The surface this binder covered, on a hemerythrin from Heliobacteriaceae, was mostly helical. It took in the beginning of the chain and stretches of neighboring helices, where hydrophobic side chains lay among charged ones. The structures and binding effects I describe, however plausible, were all computed and never measured.

Here is the target: MFKWDEKYKIGIWQIDEQHQELFRIAGQAYNLLNETREDKFDDIIEVIKELQRYTVYHFNTEEGFMTEHNYDGFRVQKQQHGEFVNKIYSIEAEQINEDQEDFILGLLCYVSEWLINHILEEDMKMVKLKRLRA

And here is the 92-residue minibinder we start from: MLTRRERRRERIKEEIQELPPPNQRTMEEQLDEFYRQMDRLEAAAEGGDDEAYFEAARKAYRAFSRMFQEARAVKLDKSELIEAFRDFAESQ

Predicted complex (target, then binder):
């Protein structure tokens, strides 16, 4: 999952590049899980910050595309985007410090499942609907 | 002969059997689902069925997440679960 593959493409170049970057950020968390050093706190924080900033950027791009094309599913996707952003912005240092490997794994599971569902269910549906109307 | 994946599944099962019955049942259900979806993911990859692959992957992550949350709640040692996750990540 943490490697980009052409099967994840939806056909909108800018969005596909941004999805690829999200996979790269998730891959950084996976690399941290595999490292043998004892304290990864600062690096975990940097991955979280990168994920926070990039998802806001990415969701703004998608929402802009949806409003430009009057996509009927805009409200549903915006709500899903808001839920994800709220989740990753609510992370507290205490959650990380209790058990760093536990935290990294929980983050990976959440982000990976969310990305697969978002790309394949919601974004792919958006592209298919646009094509049918064209 | 048991594979590495099958041996890990059995070790996790043994740890689960030490739990109270409600927790044991919950953990076993998610463990079974996780490995079932790993099998489906492998078959989909061999067959080139991208839709089946993504569905199996999504369900595997979900089952693992639920199993991991339960393990955290009952304070089970998570070492074998972390290794199972690595097995899953490598199979992708």
């Amino acid at each position: 999952m943490f490697k980009w593959d052409e099967k994840y493409k939806i056909g909108i170049w800018q969005i596909d590049e941004q999805h690829q970057e999200l996979f790269r950020i998730a891959g950084q968390a996976y690399n941290l899980l595999n490292e043998t050093r004892e304290d990864k706190f600062d690096d975990i924080i940097e991955v979280i910050k990168e994920l926070q900033r990039y998802t806001v950027y990415h969701f703004n791009t998608e929402e802009g595309f949806m409003t430009e094309h009057n996509y009927d599913g805009f409200r549903v996707q915006k709500q899903q985007h808001g839920e994800f952003v709220n989740k990753i912005y609510s992370i507290e240092a205490e959650q990380i410090n209790e058990d760093q490997e536990d935290f990294i794994l929980g983050l990976l599971c959440y982000v990976s499942e969310w990305l697969i569902n978002h790309i394949l269910e919601e974004d792919m549906k958006m592209v298919k609907l646009k094509r049918l109307r064209a | 002969m048991l594979t590495r994946r099958e041996r890990r599944r059995e070790r996790i099962k043994e740890e689960i059997q030490e739990l109270p019955p409600p927790n044991q049942r919950t953990m076993e259900e998610q463990l079974d689902e996780f490995y079932r979806q790993m099998d489906r993911l492998e078959a989909a990859a061999e067959g080139g069925d991208d839709e089946a692959y993504f569905e199996a992957a999504r369900k595997a992550y979900r089952a693992f997440s639920r199993m991991f949350q339960e393990a955290r709640a009952v304070k089970l040692d998570k070492s074998e679960l972390i290794e199972a996750f690595r097995d899953f990540a490598e199979s992708q």

The binder met the target with its third and fourth helices. Every residue I cite from 50 to 92 is the binder's, and all the others are the target's. Each mutant was built on, and compared with, the best design up to that point, which I call the reference.

We begin with p.Asp50Ser and p.Phe85Trp, whose predicted binding seemed weaker than the reference's. Serine, on helix 3, kept aspartate's contact with the target's Lys7. On helix 4, Phe85 had nestled among the target's Phe2, Tyr30, Leu105, Leu108 and Cys109, and tryptophan lost Phe2. The larger ring may have fitted less well, though removing a negative charge beside a lysine could also have cost something.

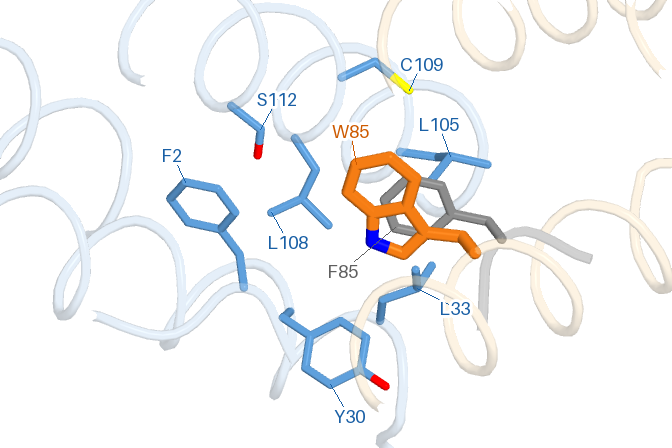
The p.Phe85Trp site, with the old side chain gray, the new one orange and target residues, including Phe2, Tyr30 and Leu105, blue. In every panel, a dashed line is a polar contact in that particular model; the discussion ignores those that don't recur across predictions.

Modeling placed p.Tyr61Leu with p.Arg72Tyr below the reference. Both sat on helix 3. Leucine exchanged tyrosine's contact with the target's Ile116 for one with Glu113, while Tyr72 only grazed Asp102, where arginine had formed a salt bridge. Losing that charge pair was a plausible cause.

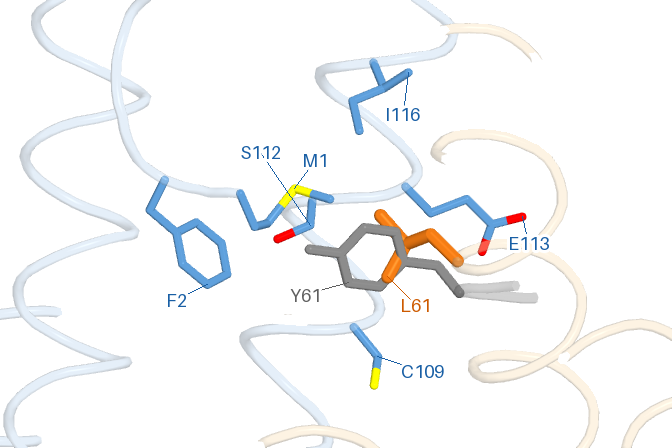
A view of p.Tyr61Leu with the target's Met1, Ser112, Glu113 and Ile116.

Against the same baseline, p.Ala89Val raised predicted affinity. Alanine, on helix 4, had reached only the target's Tyr30, whereas valine reached Phe2 as well. Its additional methyl groups presumably filled hydrophobic space beside those rings. This mutant became the reference.

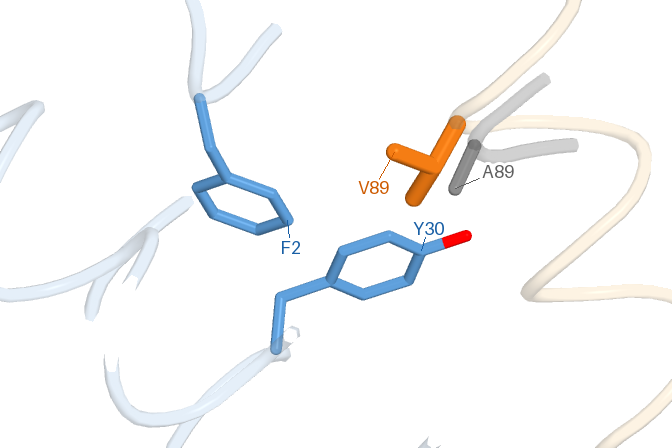
The p.Ala89Val site beside the target's Phe2 and Tyr30.

For p.Ser65Leu, the prediction was a loss of affinity. Serine, on helix 3, had brushed the target's Cys109 and Glu113. Leucine settled against Cys109, but the binder's Ile82 came away from Leu33, so added bulk here may have disturbed the fit elsewhere.

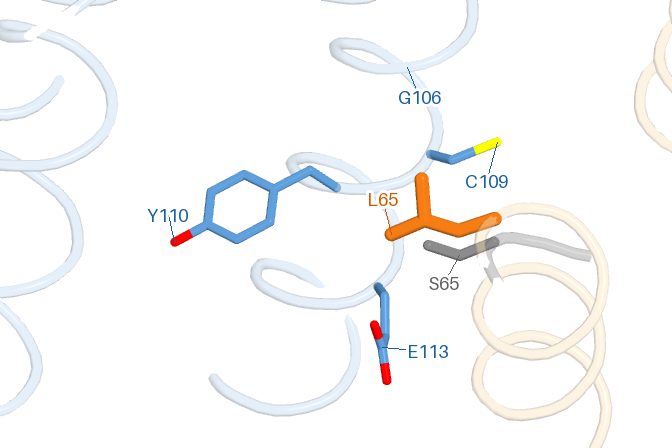
A view of p.Ser65Leu near the target's Cys109 and Glu113.

Modeling suggested that, upon p.Gln92Phe, the binder lost affinity. Glutamine, in the loop ending the binder, had rested on the target's Met1. Phenylalanine gave that up and scarcely reached Lys3, apparently leaving its ring without a hydrophobic partner.

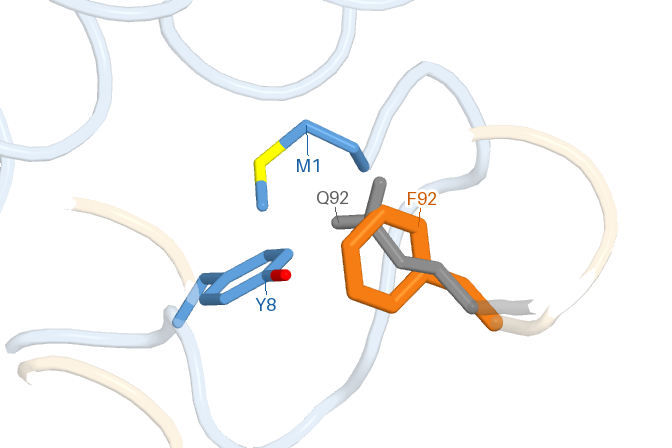
The p.Gln92Phe site with the target's Met1 and Tyr8.

With p.Tyr61Asn and p.Gln92Phe together, predicted binding seemed stronger than the reference's. Asparagine gave up tyrosine's contact with the target's Met1 but hydrogen-bonded to Ser112, and this time Phe92 lay against Met1. Since p.Gln92Phe alone had been unfavorable, the gain evidently needed the asparagine, which perhaps both supplied a polar partner and freed Met1 for the ring. Both mutations joined Val89 in the new reference.

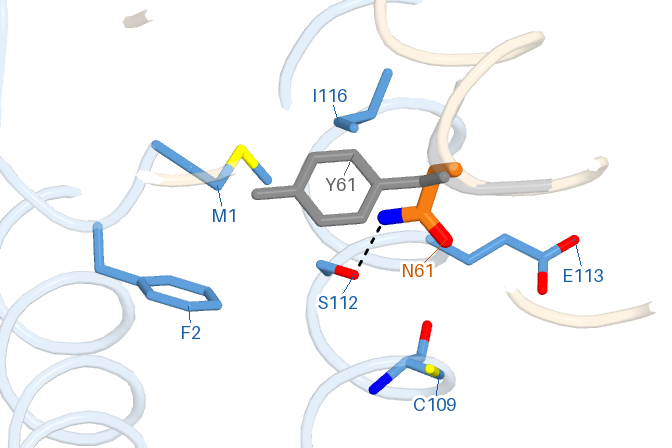
A view of p.Tyr61Asn with the target's Met1, Ser112, Glu113 and Ile116.

The calculations put p.Glu51Arg with p.Ile82Thr about level with the reference. Position 51, on helix 3, had no lasting contact with either charge. On helix 4, the smaller threonine kept the target's Leu33 but lost Glu101, while Phe92 picked up Ile116. These changes may have been minor or may have cancelled, and neither mutation was kept.

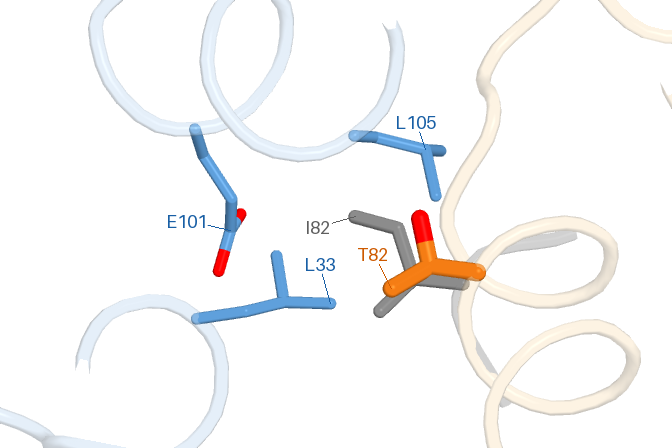
The p.Ile82Thr site near the target's Leu33, Glu101 and Leu105.

Relative to the reference, p.Phe54Ile lowered predicted affinity. Phenylalanine, on helix 3, had spanned the target's Lys7, Tyr8, Leu120 and Met124, and isoleucine held only Leu120. Phe92 also moved from Met1 to Ile116. Hydrophobicity alone was apparently insufficient at position 54 without the breadth of a ring.

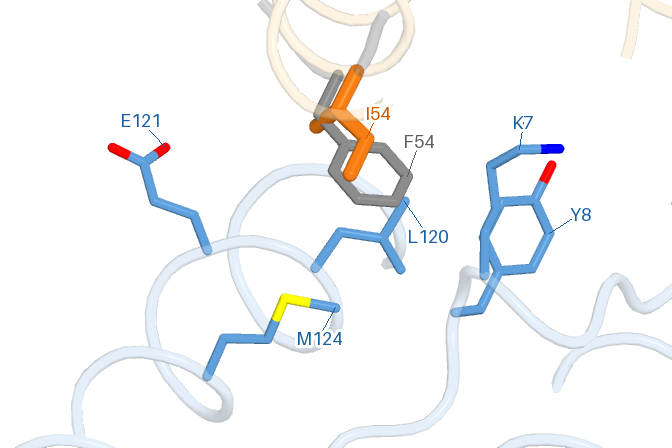
A view of p.Phe54Ile with the target's Lys7, Tyr8, Leu120 and Met124.

The pair p.Tyr53Asn and p.Phe85Ile gave a predicted loss of affinity. Asparagine, on helix 3, let go of the target's Lys7, against which tyrosine had lain. Isoleucine kept Leu105 and found Met1, but lost Leu108 and Cys109, and the whole binder shifted on the target. Either missing ring could have loosened its seating.

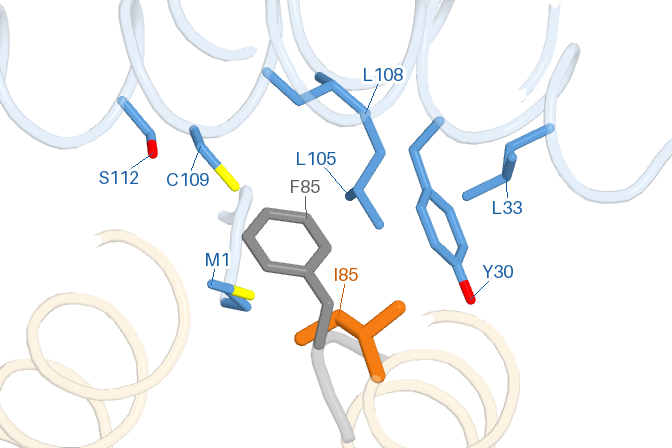
The p.Phe85Ile site with the target's Met1, Leu105, Leu108 and Cys109.

Upon p.Ala57Gln and p.Phe85Leu, the modeled binder lost a great deal of affinity. Alanine, on helix 3, had skimmed the target's Ile116, and glutamine instead hydrogen-bonded to Tyr8. Leucine, however, left Leu105, Leu108 and Cys109 for Met1 and Tyr30, and Asn61 lost its bond to Ser112. The new hydrogen bond evidently could not offset those losses.

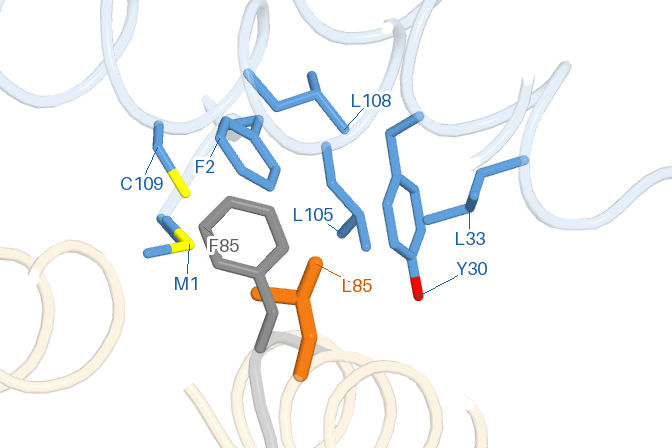
A view of p.Phe85Leu among the target's Met1, Tyr30, Leu105, Leu108 and Cys109.

Predicted binding for p.Glu55Arg with p.Phe85Leu seemed weaker than the reference's. Position 55, on helix 3, made no stable contact before or after. Leucine again moved to the target's Met1 and Tyr30, and the bond from Asn61 to Ser112 again disappeared. That repetition pointed to the leucine, and hinted that Gln57 had deepened the previous loss.

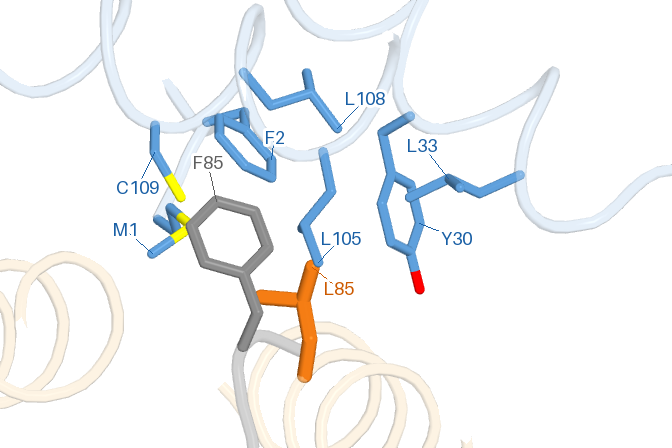
The p.Phe85Leu site in this mutant, with the target's Met1, Tyr30 and Leu105.

Modeling placed p.Phe68Asn with p.Val89Trp roughly level with the reference. On helix 3, asparagine kept the target's Leu105 but lost phenylalanine's contacts with Asp102 and Gly106. Tryptophan preserved valine's backbone hydrogen bond to Met1, added one to Phe2, and reached Ala26 and Leu108. A gain at one site may have balanced a loss at the other, and the reference stayed unchanged.

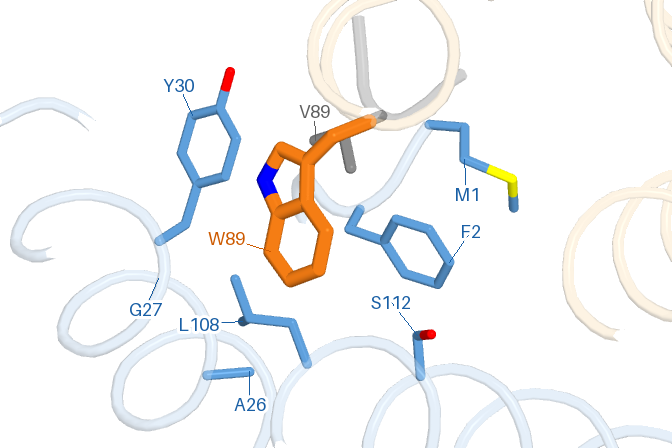
A view of p.Val89Trp with the target's Met1, Phe2, Ala26, Tyr30 and Leu108.

Against the reference, p.Val89Ala with p.Phe92Asn sharply lowered predicted affinity. Alanine retained only the target's Tyr30, losing Met1, Phe2 and the backbone bond. Asn92 made a hydrogen bond involving backbone with Lys3, but no longer covered Met1. Together they stripped hydrophobic contact from the start of the target's chain, consistent with valine's earlier advantage.

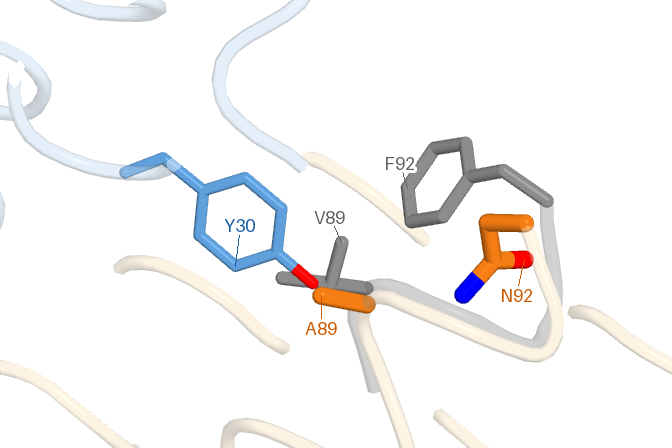
The p.Val89Ala and p.Phe92Asn sites with the target's Tyr30, the old binder overlaid on the new pose.

For p.Ala57Val with p.Arg72Leu, the prediction was a large loss. Valine, like alanine, hardly met the target's Ile116. Leucine touched Asp102 but could not replace arginine's salt bridge, and Asn61, Ile82 and Phe85 each lost some packing. The missing charge was one suspect, and valine, whose branching suits helices poorly, was another.

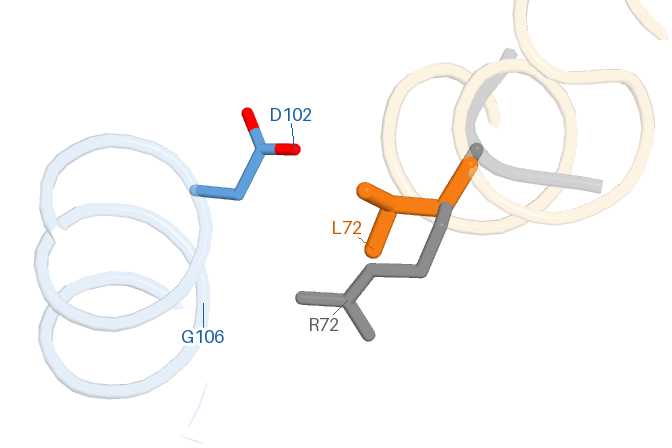
A view of p.Arg72Leu near the target's Asp102 and Gly106.

Modeling suggested that, upon p.Arg58His and p.Ile82Asn, the binder's affinity fell steeply. Arginine, on helix 3, had formed a salt bridge with the target's Glu121, whereas the shorter, largely neutral histidine rested against Asn117. Asn82 left Leu33 and Glu101 for Leu105. A charge pair and a hydrophobic contact vanished together, so I cannot divide the cost between them.

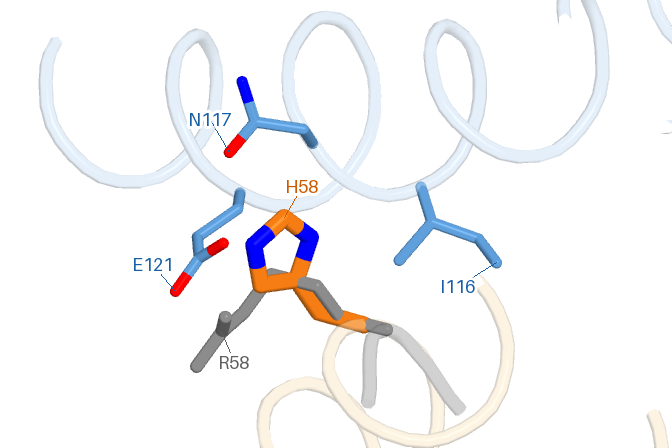
The p.Arg58His site with the target's Ile116, Asn117 and Glu121.

With p.Phe68Arg and p.Val89Phe, predicted binding seemed weaker than the reference's. Arg68 kept the target's Leu105 and Gly106 and formed a salt bridge with Asp102. Phe89 reached Leu108 but lost Met1, backbone bond included. Phe92 also left Met1, Asn61 lost its bond to Ser112, and Glu55 came near the like-charged Glu121. These costs probably outweighed the new contacts.

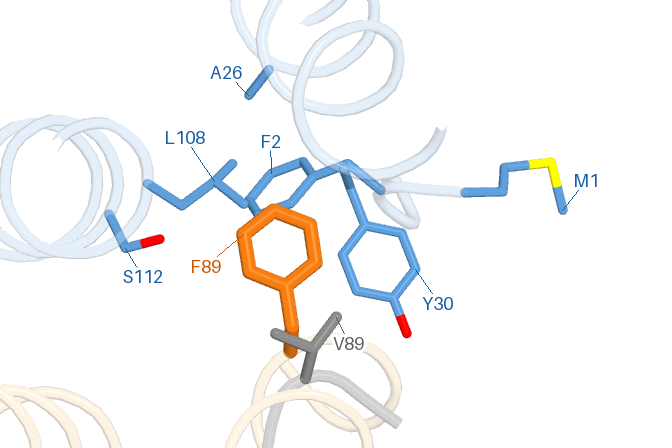
A view of p.Val89Phe with the target's Met1, Phe2, Tyr30 and Leu108.

The calculations put p.Lys78Arg below the reference. Lysine, on helix 4, had both lain against the target's Asp102 and paired with its charge. Arginine kept only the salt bridge, and Asn61 lost its hydrogen bond to Ser112. Side-chain shape apparently mattered here as well as charge.

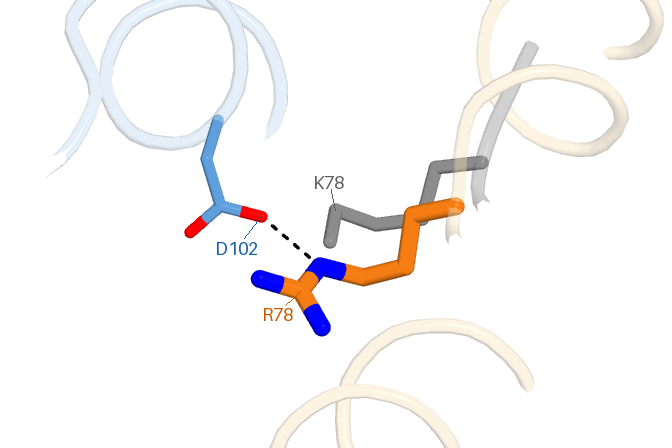
The p.Lys78Arg site beside the target's Asp102.

Compared with the reference, p.Glu51Arg with p.Tyr53Phe raised predicted affinity. Unlike glutamate, Arg51 reached the target, if faintly, at Leu120, Asp123 and Met124. Phe53 lay against Lys7 as tyrosine had, and neighboring Phe54 gained Ile119. A positive charge near Asp123 or better seating of the rings might have helped, but the contacts did not settle which. Both mutations were carried forward.

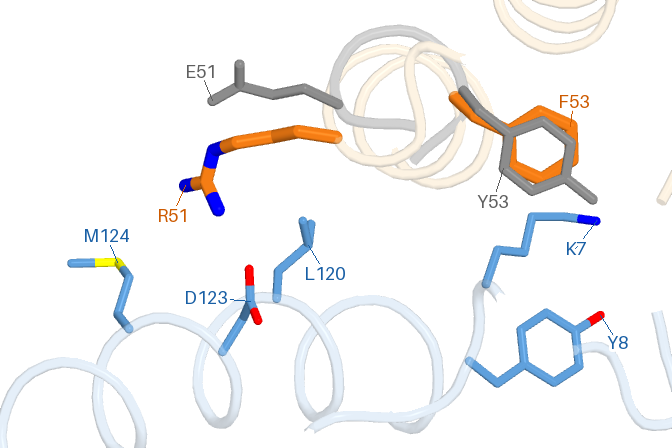
A view of p.Tyr53Phe and p.Glu51Arg with the target's Lys7, Leu120, Asp123 and Met124.

The pair p.Phe53His and p.Arg72Glu gave a large predicted loss. The more polar histidine scarcely touched the target's Lys7, and Phe54 lost Ile119. Glu72 put a negative charge beside Asp102, where arginine had formed a salt bridge. Repulsion and poorer packing could both have contributed.

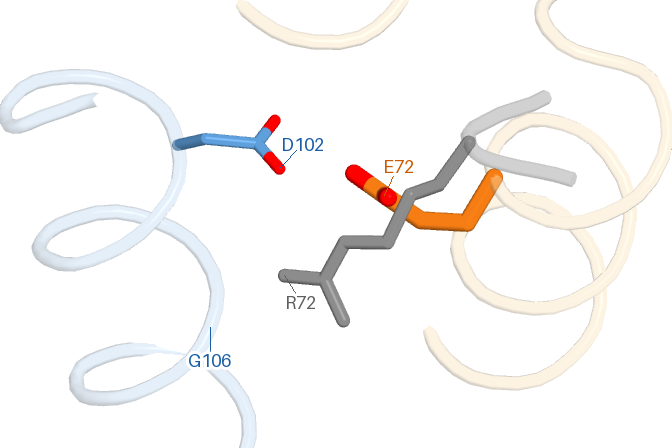
The p.Arg72Glu site near the target's Asp102 and Gly106.

The best design overall therefore carried p.Glu51Arg, p.Tyr53Phe, p.Tyr61Asn, p.Ala89Val and p.Gln92Phe. Its predicted binding was far stronger than the starting design's, and its interface was modeled with confidence.

Here is its sequence: MLTRRERRRERIKEEIQELPPPNQRTMEEQLDEFYRQMDRLEAAAEGGDDRAFFEAARKANRAFSRMFQEARAVKLDKSELIEAFRDFVESF

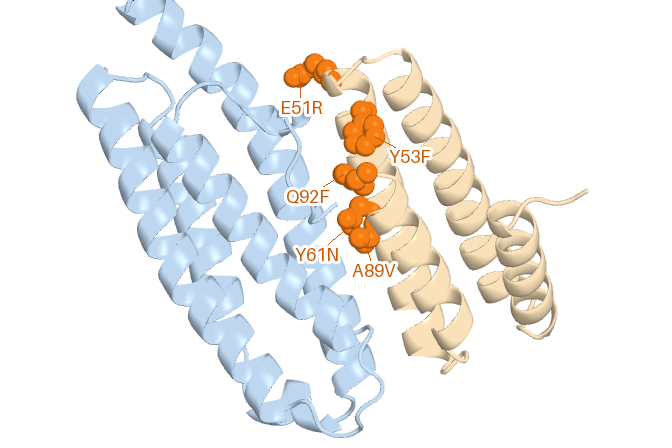
The final complex, with the target pale blue, the binder pale orange and the side chains that differ from the start as orange spheres.

So what did this target want from a binder? The predictions favored aromatic rings on its hydrophobic patches: Phe54 against the target's Tyr8, Ile119 and Leu120, Phe53 along Lys7, and Phe85 against Leu105, Leu108 and Cys109, supported by Phe64 and Phe68. They favored valine over alanine at 89, beside the target's Met1, Phe2 and Tyr30. They also favored a small polar asparagine at 61, bonded to Ser112, and only in its company a phenylalanine at 92 covering Met1. Around these, the preferred design set positive charges toward acidic target residues, with Arg62 at Glu113, Arg72 at Asp102, and Lys78 at Asp99 and Asp102. It also kept Arg58 at Asn117 and Ile82 against Leu33.

The single mutations argued against isoleucine at 54, leucine at 65 and arginine at 78. Less directly, the paired ones argued against replacing Phe85, enlarging Ala57, putting a polar residue at 53, or removing the positive charge at 58 or 72. Above all, the predictions favored side chains that added contact while leaving the rest of the interface seated.